# Minibinder design against the Zasp PDZ domain

The target is the PDZ domain of Zasp, a PDZ and LIM domain protein from Drosophila melanogaster. The site lies along a target strand and a neighboring helix, with loops around them. The binder is a 94-residue minibinder.

Target sequence: QIKLSRFDAQPWGFRLQGGTDFAQPLLVQKVNAGSLSEQAGLQPGDAVVKINDVDVFNLRHKDAQDIVVRSGNNFVITVQRGG

Starting binder sequence: SPPLYPLTIILIMKEEEQRKYSPEQLADWAEKNGYNVLGFNKFIRPDGTKAAQITLTATKTQLRILYRELERYGPKKRGEPIEEAFRDIRRMLQ

In silico complex, binder last:
Amino acid sequence: QIKLSRFDAQPWGFRLQGGTDFAQPLLVQKVNAGSLSEQAGLQPGDAVVKINDVDVFNLRHKDAQDIVVRSGNNFVITVQRGG
Amino acid sequence: SPPLYPLTIILIMKEEEQRKYSPEQLADWAEKNGYNVLGFNKFIRPDGTKAAQITLTATKTQLRILYRELERYGPKKRGEPIEEAFRDIRRMLQ
């Protein structure tokens, strides 16, 4: 579980790929060096399990993104990391 | 703080695309210029053409700058999916 907080809508510094509409799991594709996301411990390849309290298993890419957008400057992302 | 507008951009990928104009390079450009790029997906459309989807949020100022950058991509044919992004940005800037 990773908590992300920001000020004034600054970029989070991560981007996602996947979702049910792409027939691929929702994964963290990239984490920008020096970003809030990197500082919070997000890593490329992390499988997204939840955004806030919402399971993302059955969500389209945009539906998952909408949860992040609606959260404003604070949200929680739960990831599963392969070992 | 200024409001953020969610935008989805879909770009056709050409086999011979130049580095400066590739969809991934546009996403990288946006990240470097302070846009909140949230997603990037490559996919194949039902007609077999390759495409990319960029998802981001932006302020109106960022949308105006992005509009000019997207003009460099410009539709090569009528009906290309980039036209939806142009329409959405124009609506948001009204």
């Amino acid at each position: 579980q990773i908590k992300l907080s920001r000020f004034d809508a600054q970029p989070w510094g991560f981007r996602l790929q996947g979702g049910t509409d792409f027939a691929q799991p929702l994964l963290v594709q990239k984490v920008n060096a020096g970003s809030l996301s990197e500082q919070a411990g997000l890593q490329p390849g992390d499988a997204v399990v939840k955004i806030n309290d919402v399971d993302v298993f059955n969500l389209r890419h945009k539906d998952a993104q909408d949860i992040v957008v609606r959260s404003g400057n604070n949200f929680v992302i739960t990831v599963q990391r392969g070992g | 703080s200024p409001p953020l507008y969610p935008l989805t951009i879909i770009l056709i990928m050409k086999e011979e695309e130049q580095r400066k104009y590739s969809p991934e390079q546009l996403a990288d450009w946006a990240e470097k210029n302070g846009y909140n790029v949230l997603g990037f997906n490559k996919f194949i459309r039902p007609d077999g053409t390759k495409a990319a989807q960029i998802t981001l949020t932006a302020t109106k100022t960022q949308l105006r700058i992005l509009y000019r950058e997207l003009e460099r991509y410009g539709p090569k044919k009528r009906g290309e999916p980039i036209e939806e992004a142009f329409r959405d940005i124009r609506r948001m800037l009204q």

At the outset, binder strand 2 pairs through its backbone with target L16, part of the strand running from F14 to Q17. The target helix carrying H61, Q65 and V69 lies alongside, and binder helix 2 faces target R15 and K30.

All structures and outcomes here are computed predictions, untested by experiment. Each variant is made from the template, the best design so far, and compared with it. Edits always refer to binder residues.

## Strand 2 and the target groove

The first variant combines Y35Q, L38M and N41Q. Binder Y35 grazes target P11, L38 rests on target Q65, and N41 lies against target Q17 and F22 while hydrogen bonding to H61 and the G18 backbone. What these edits do, basically, is leave predicted binding about as it was, so the starting design remains the template.

M38 extends to target V68 and V69, while Q41 gives up target H61 and Q17 and bonds to Q24. Gains and losses may cancel, though the edits cannot be judged separately.

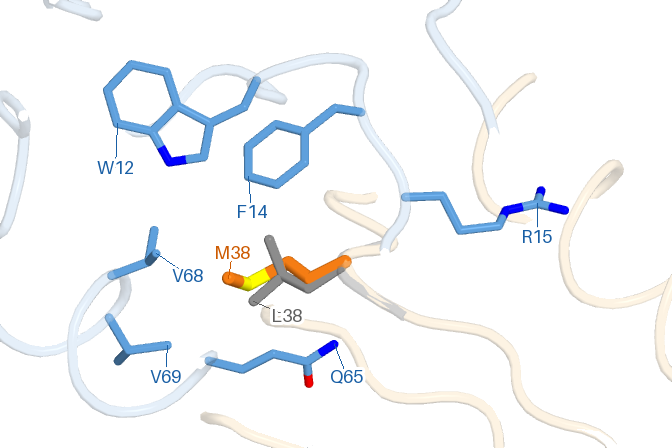
L38M is shown near target Q65, V68 and V69, with the old side chain in gray, the new one in orange and target residues in blue. Each close-up shows one of several predicted models, with close polar atoms joined by dashes; the text goes by what most predictions agree on, which may be fewer bonds.

The next variant pairs L38I with F43N, replacing side chains that lean on target Q65 and F22, respectively. Benchmarked against the template, it ranks lower for predicted binding.

Both new residues keep those partners. Asparagine is probably a poorer match than phenylalanine for the ring of target F22, but isoleucine may share the blame.

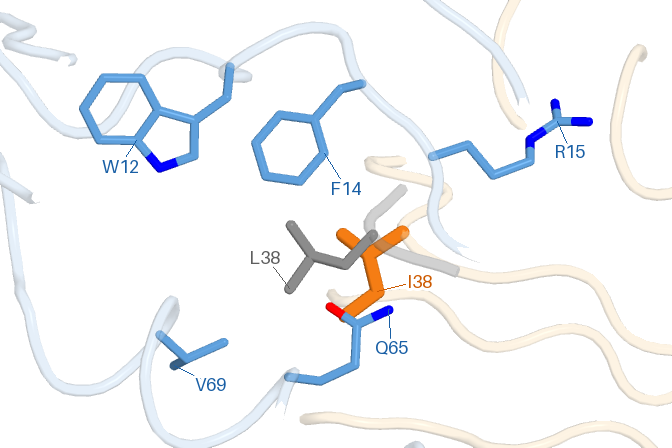
L38I is shown beside target F14, Q65 and V69.

F40Y adds a hydroxyl to a ring that sits against target Q29, at a position whose backbone bonds to target L16 and Q29. Relative to the template, the edit makes the design a poorer predicted binder.

Y40 touches target R15 as well as Q29, but its backbone bond to Q29 disappears, and binder E31 no longer lies against R15. The extra contact may not repay that rearrangement.

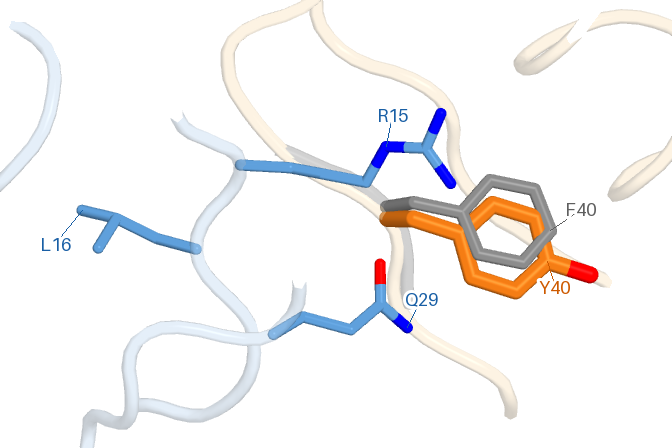
F40Y is shown with target R15, L16 and Q29.

A27S, L38I and G39R come together. Binder A27, on helix 2, just reaches target R15, L38 meets target Q65, and G39 lightly touches target R15, L16, H61 and Q65. Their effect is to reduce predicted binding sharply.

The binder can no longer be placed reliably, so there are no new contacts to read. One plausible cause is that arginine crowds the space where glycine lets strand 2 approach the target.

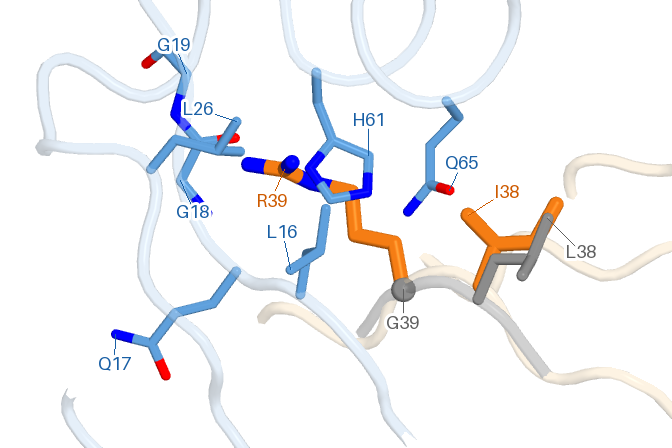
G39R and L38I are laid onto the template's pose, near target L16, H61 and Q65.

Another variant combines G39H, at that same glycine, with L4M, at a loop leucine that touches target A9. Benchmarked against the template, it ranks lower for modelled binding.

H39 contacts target L16, Q17, F22 and H61 and bonds to the G18 backbone. However, binder N41 loses its bond to target H61, and M4 finds no lasting partner. Histidine may be competing with its neighbor, so a side chain with more contacts need not improve the design.

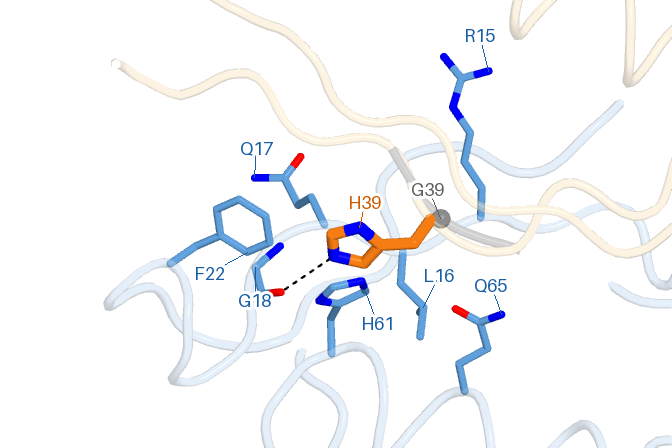
G39H is shown among target Q17, G18, F22 and H61.

F40L swaps the ring against target Q29 for a smaller aliphatic side chain. Relative to the template, this gives a poorer binder in the prediction.

L40 keeps the backbone bonds and the Q29 contact, while binder E31 stops leaning on target R15. The contacts explain little, although a flat ring may cover this surface better.

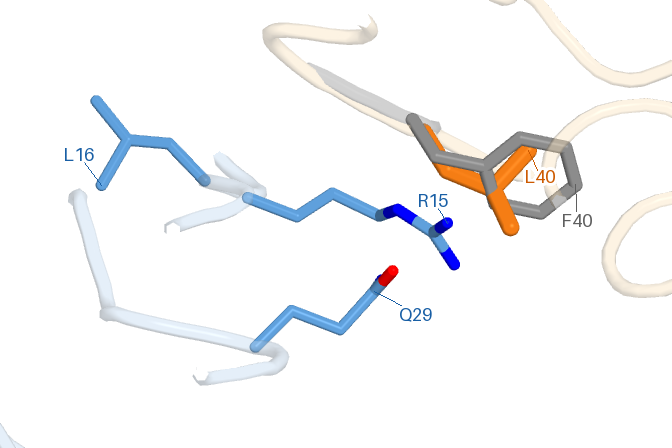
F40L is shown next to target R15, L16 and Q29.

## Helix 2, strand 2 and the target's basic residues

D28W and F43L are tried together. Binder D28 forms salt bridges with target R15 and K30, and F43 lies against target F22. What the pair does is greatly reduce expected binding.

No dependable bound arrangement emerges. Replacing an acid with a bulky ring beside positive charges is a likely cost, but the loss of the aromatic side chain at position 43 could also matter.

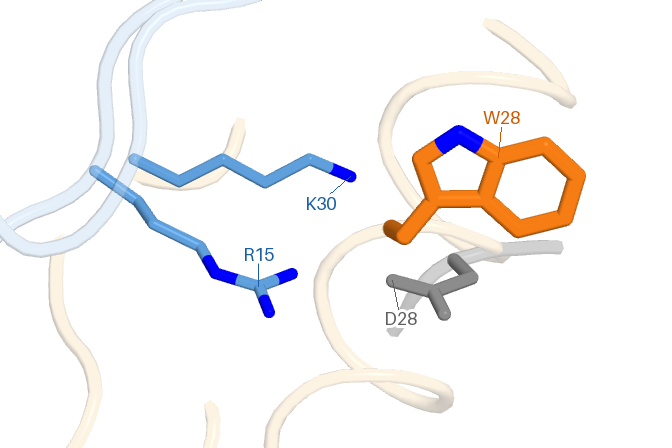
D28W is laid onto the template's pose, beside target R15 and K30.

The next variant joins N36D to F40Y. On strand 2, N36 touches target P11 and F40 touches target Q29. Benchmarked against the template, it ranks higher for predicted binding, and both edits are carried forward.

D36 keeps the P11 contact, forms a salt bridge with target R6 and hydrogen bonds to the target W12 backbone. Y40 lies against target R15 and Q29, this time retaining its backbone bond to Q29. Since F40Y alone ranks lower, the gain points to N36D, by itself or in concert with tyrosine, probably through pairing an acid with R6.

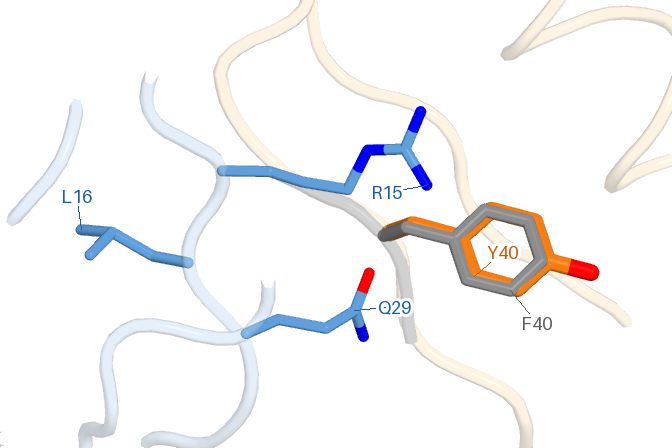
F40Y is shown against target R15, L16 and Q29.

E24D and Y40K follow. In this template binder E24 only brushes target R15, whereas Y40 rests on both R15 and Q29. Relative to the template, the edits make the design a far poorer predicted binder.

D24 has no stable target contact. K40 keeps the backbone bonds but puts a positive charge close to target R15, making repulsion a likely contributor.

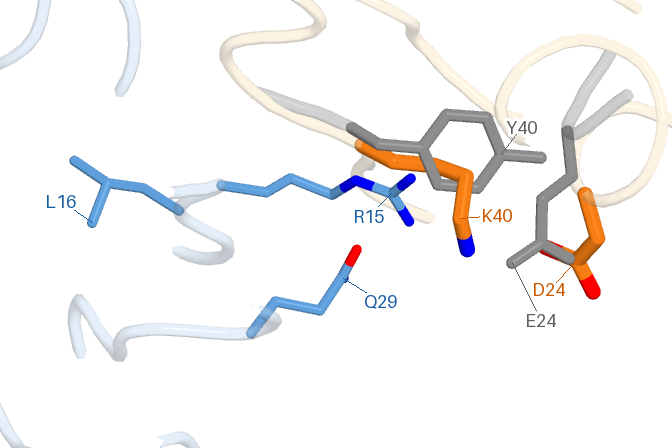
Y40K and E24D are shown with target R15, L16 and Q29.

E24F and D28N each remove an acid from helix 2, where E24 skims target R15 and D28 forms a salt bridge with it. What they do, basically, is cut computed binding severely.

The binder's position becomes uncertain. Less negative charge opposite target R15 and K30 may be responsible, or the new ring may be hard to accommodate.

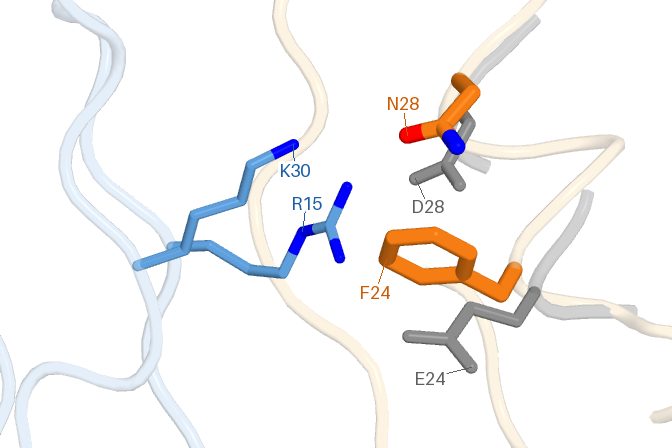
D28N and E24F are laid onto the template's pose, near target R15 and K30.

A27W puts a large ring system in place of a methyl group that only just meets target R15. Benchmarked against the template, this variant ranks far lower for predicted binding.

The prediction settles on no clear complex. This edit stands alone, and the simplest inference is that tryptophan is too large for the gap between helix 2 and the target.

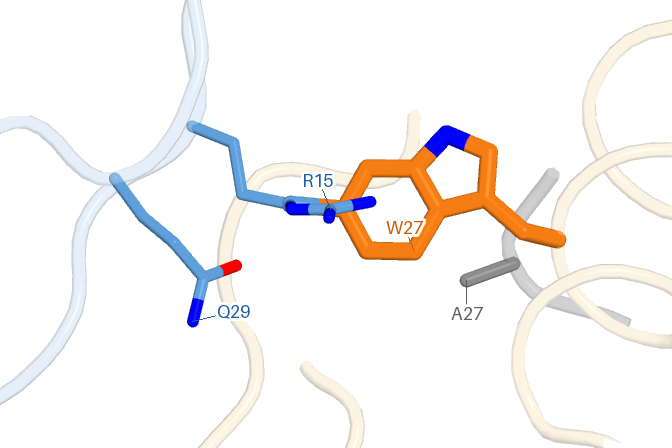
A27W is shown beside target R15 and Q29.

## The target's loops and the face around R15

A27L, A30M and D36Q are combined. Binder A27 grazes target R15, A30 has no regular partner, and D36 engages target R6, P11 and the W12 backbone. Relative to the template, the result is a poorer binder as modelled.

L27 settles against target R15, while M30 still has no regular partner. Q36 trades the R6 salt bridge for a hydrogen bond and loses the W12 bond. Binder D28 also loses its salt bridge to R15, and Y40 its packing there. Removing the charge at position 36 is a reasonable suspect, though it is not isolated.

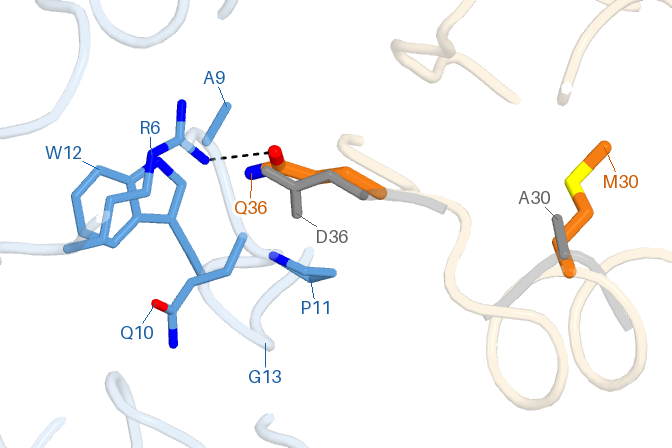
D36Q and A30M are shown with target R6, P11 and W12.

D28P, L38A and F43L alter the binder's salt bridge to target R15 and its contacts with target Q65 and F22, in that order. Together they reduce predicted binding by a large margin.

No trustworthy placement is found. Proline may distort helix 2, and the smaller side chains may leave strand 2 less well seated, but their shares are unknown.

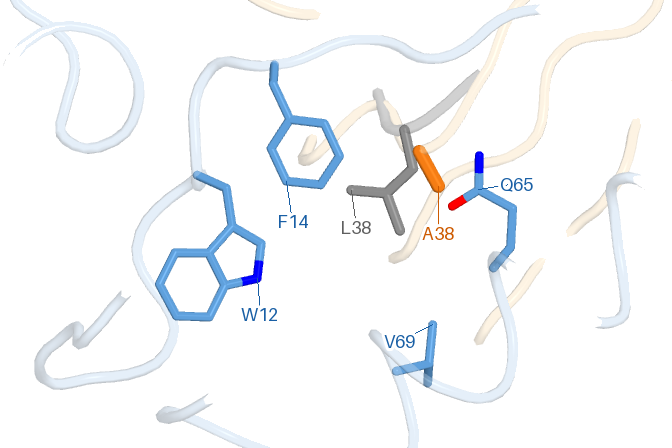
L38A is laid onto the template's pose, near target F14, Q65 and V69.

L4Y and A27S add hydroxyl groups where the binder touches target A9 and brushes target R15. Benchmarked against the template, the variant ranks lower for expected binding.

Y4 stays on target A9, S27 hydrogen bonds to target R15, and binder E24 gains a salt bridge to R15. These contacts look favorable and do not explain the decline.

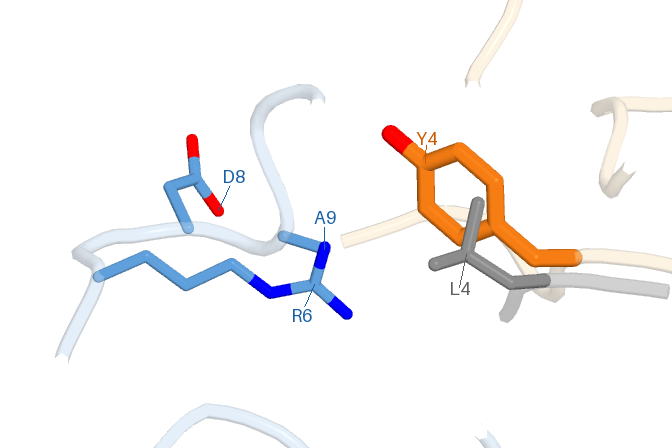
L4Y is shown beside target R6, D8 and A9.

L38D and Y40R introduce charges into strand 2, where L38 meets target Q65 and Y40 lies over target R15 and Q29. Relative to the template, they make the design a much poorer predicted binder.

The bound geometry is unresolved. Arginine may be repelled by target R15, as suspected for lysine here, and partly burying an aspartate at position 38 could add a penalty.

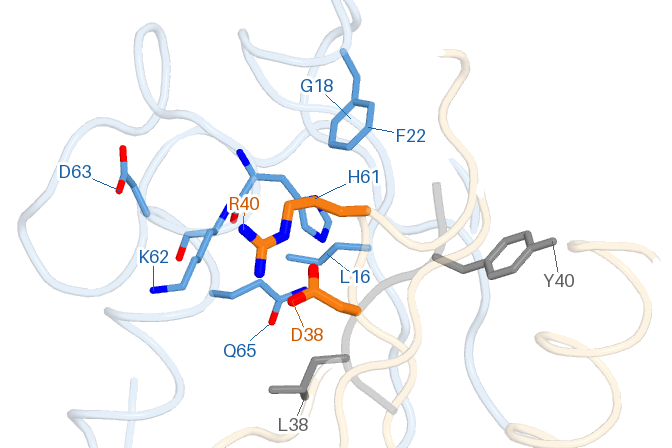
L38D and Y40R are laid onto the template's pose, with target L16, H61 and Q65.

A27L, E31D and T49A make up the next variant. Binder A27 lightly touches target R15, E31 forms salt bridges with target R15 and K30 and rests against N32, and T49 on strand 3 has no lasting target contact. What these edits do is boost predicted binding, and all three enter the template.

D31 keeps the salt bridges and hydrogen bonds to target N32. L27 only grazes R15, and A49 finds no partner. The gain comes even though binder D28 loses its salt bridge, and L38 and Y40 ease away from target Q65 and R15, respectively. The shorter acid may suit this polar patch better, but no single edit can be credited.

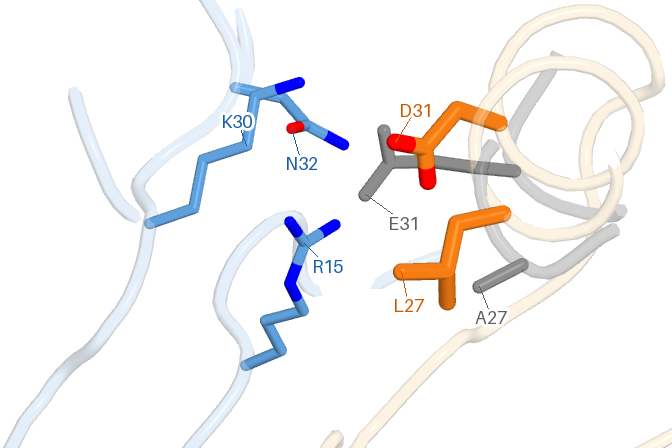
E31D and A27L are shown with target R15, K30 and N32.

## Strand 2 and its neighbors

D31S and L38V are tried next. Binder D31 engages target R15, K30 and N32, while L38 now holds target L16 and Q65 through its backbone. Benchmarked against the template, the variant ranks far lower for computed binding.

V38 keeps those backbone bonds and leans on Q65, but S31 makes no steady contact, and binder T57 leaves target V69. Losing the salt bridges at position 31 seems the likeliest cause, although valine is not tested alone.

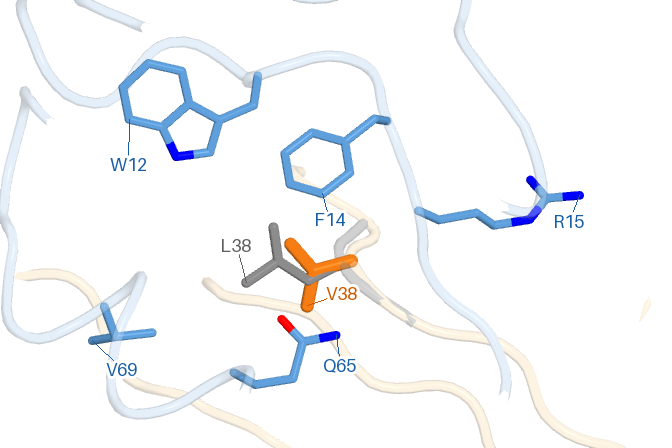
L38V is shown near target F14, Q65 and V69.

L4F, D36T and N41H come as a group. Binder L4 touches target A9, D36 engages target R6, P11 and W12, and N41 sits among target Q17, G18, F22 and H61. Relative to the template, the edits yield a far poorer binder in the prediction.

The binder has no well-defined position on the target. Disturbing polar contacts toward both ends of the paired strand at once may explain this.

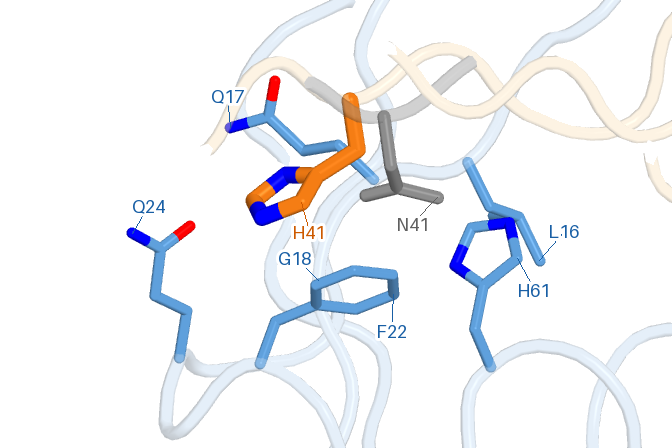
N41H is shown among target Q17, G18, F22 and H61.

L38T places a small polar side chain at the position whose backbone bonds to target L16 and Q65. What L38T does, basically, is boost predicted binding, and it is carried forward.

T38 retains the backbone bonds, nestles against target F14 and adds a side-chain hydrogen bond to Q65. Binder L27 and Y40 close onto target R15, while T57 loses target V69. Threonine resembles valine in shape but offers a hydroxyl, which probably suits a spot bordered by both an aromatic ring and a glutamine.

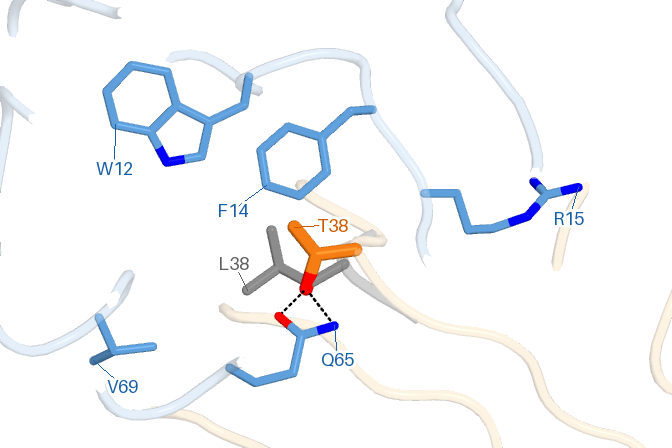
L38T is shown with target W12, F14, R15, Q65 and V69.

## The whole interface

The best design overall carries A27L, E31D, N36D, L38T, F40Y and T49A. It ranks far above the starting design for predicted binding, and its interface is modelled with confidence.

Final binder sequence: SPPLYPLTIILIMKEEEQRKYSPEQLLDWADKNGYDVTGYNKFIRPDGAKAAQITLTATKTQLRILYRELERYGPKKRGEPIEEAFRDIRRMLQ

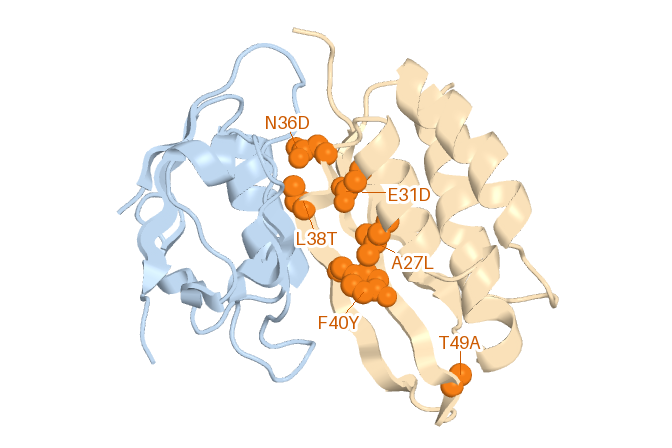
The final complex is shown with the target in pale blue, the binder in pale orange and the side chains that differ from the start as orange spheres.

The predictions favor a binder strand that pairs with target L16 through the backbone of positions 38 and 40. Along it, the best-supported choices are aspartate at 36, facing target R6 and the W12 backbone, and threonine at 38, between target F14 and Q65. Position 40 appears to prefer an aromatic ring over target Q29, although tyrosine alone is no improvement on phenylalanine. Binder G39, N41 near target G18 and H61, and F43 against target F22 are worth keeping, with the caveat that they are only edited in combinations.

On helix 2, the predictions favor an acid at position 31 to meet target R15 and K30. Position 27 accommodates alanine or leucine beside R15. Every variant that replaces binder D28 fares far worse, but each carries other edits, and the best design lacks its salt bridge.

The predictions argue against tryptophan at 27 and, on the evidence of combined edits, against positive charge at 40, large side chains at 39, and removing the acids at 31 or 36. Added contacts alone are a poor guide, since several variants gain them and still rank lower.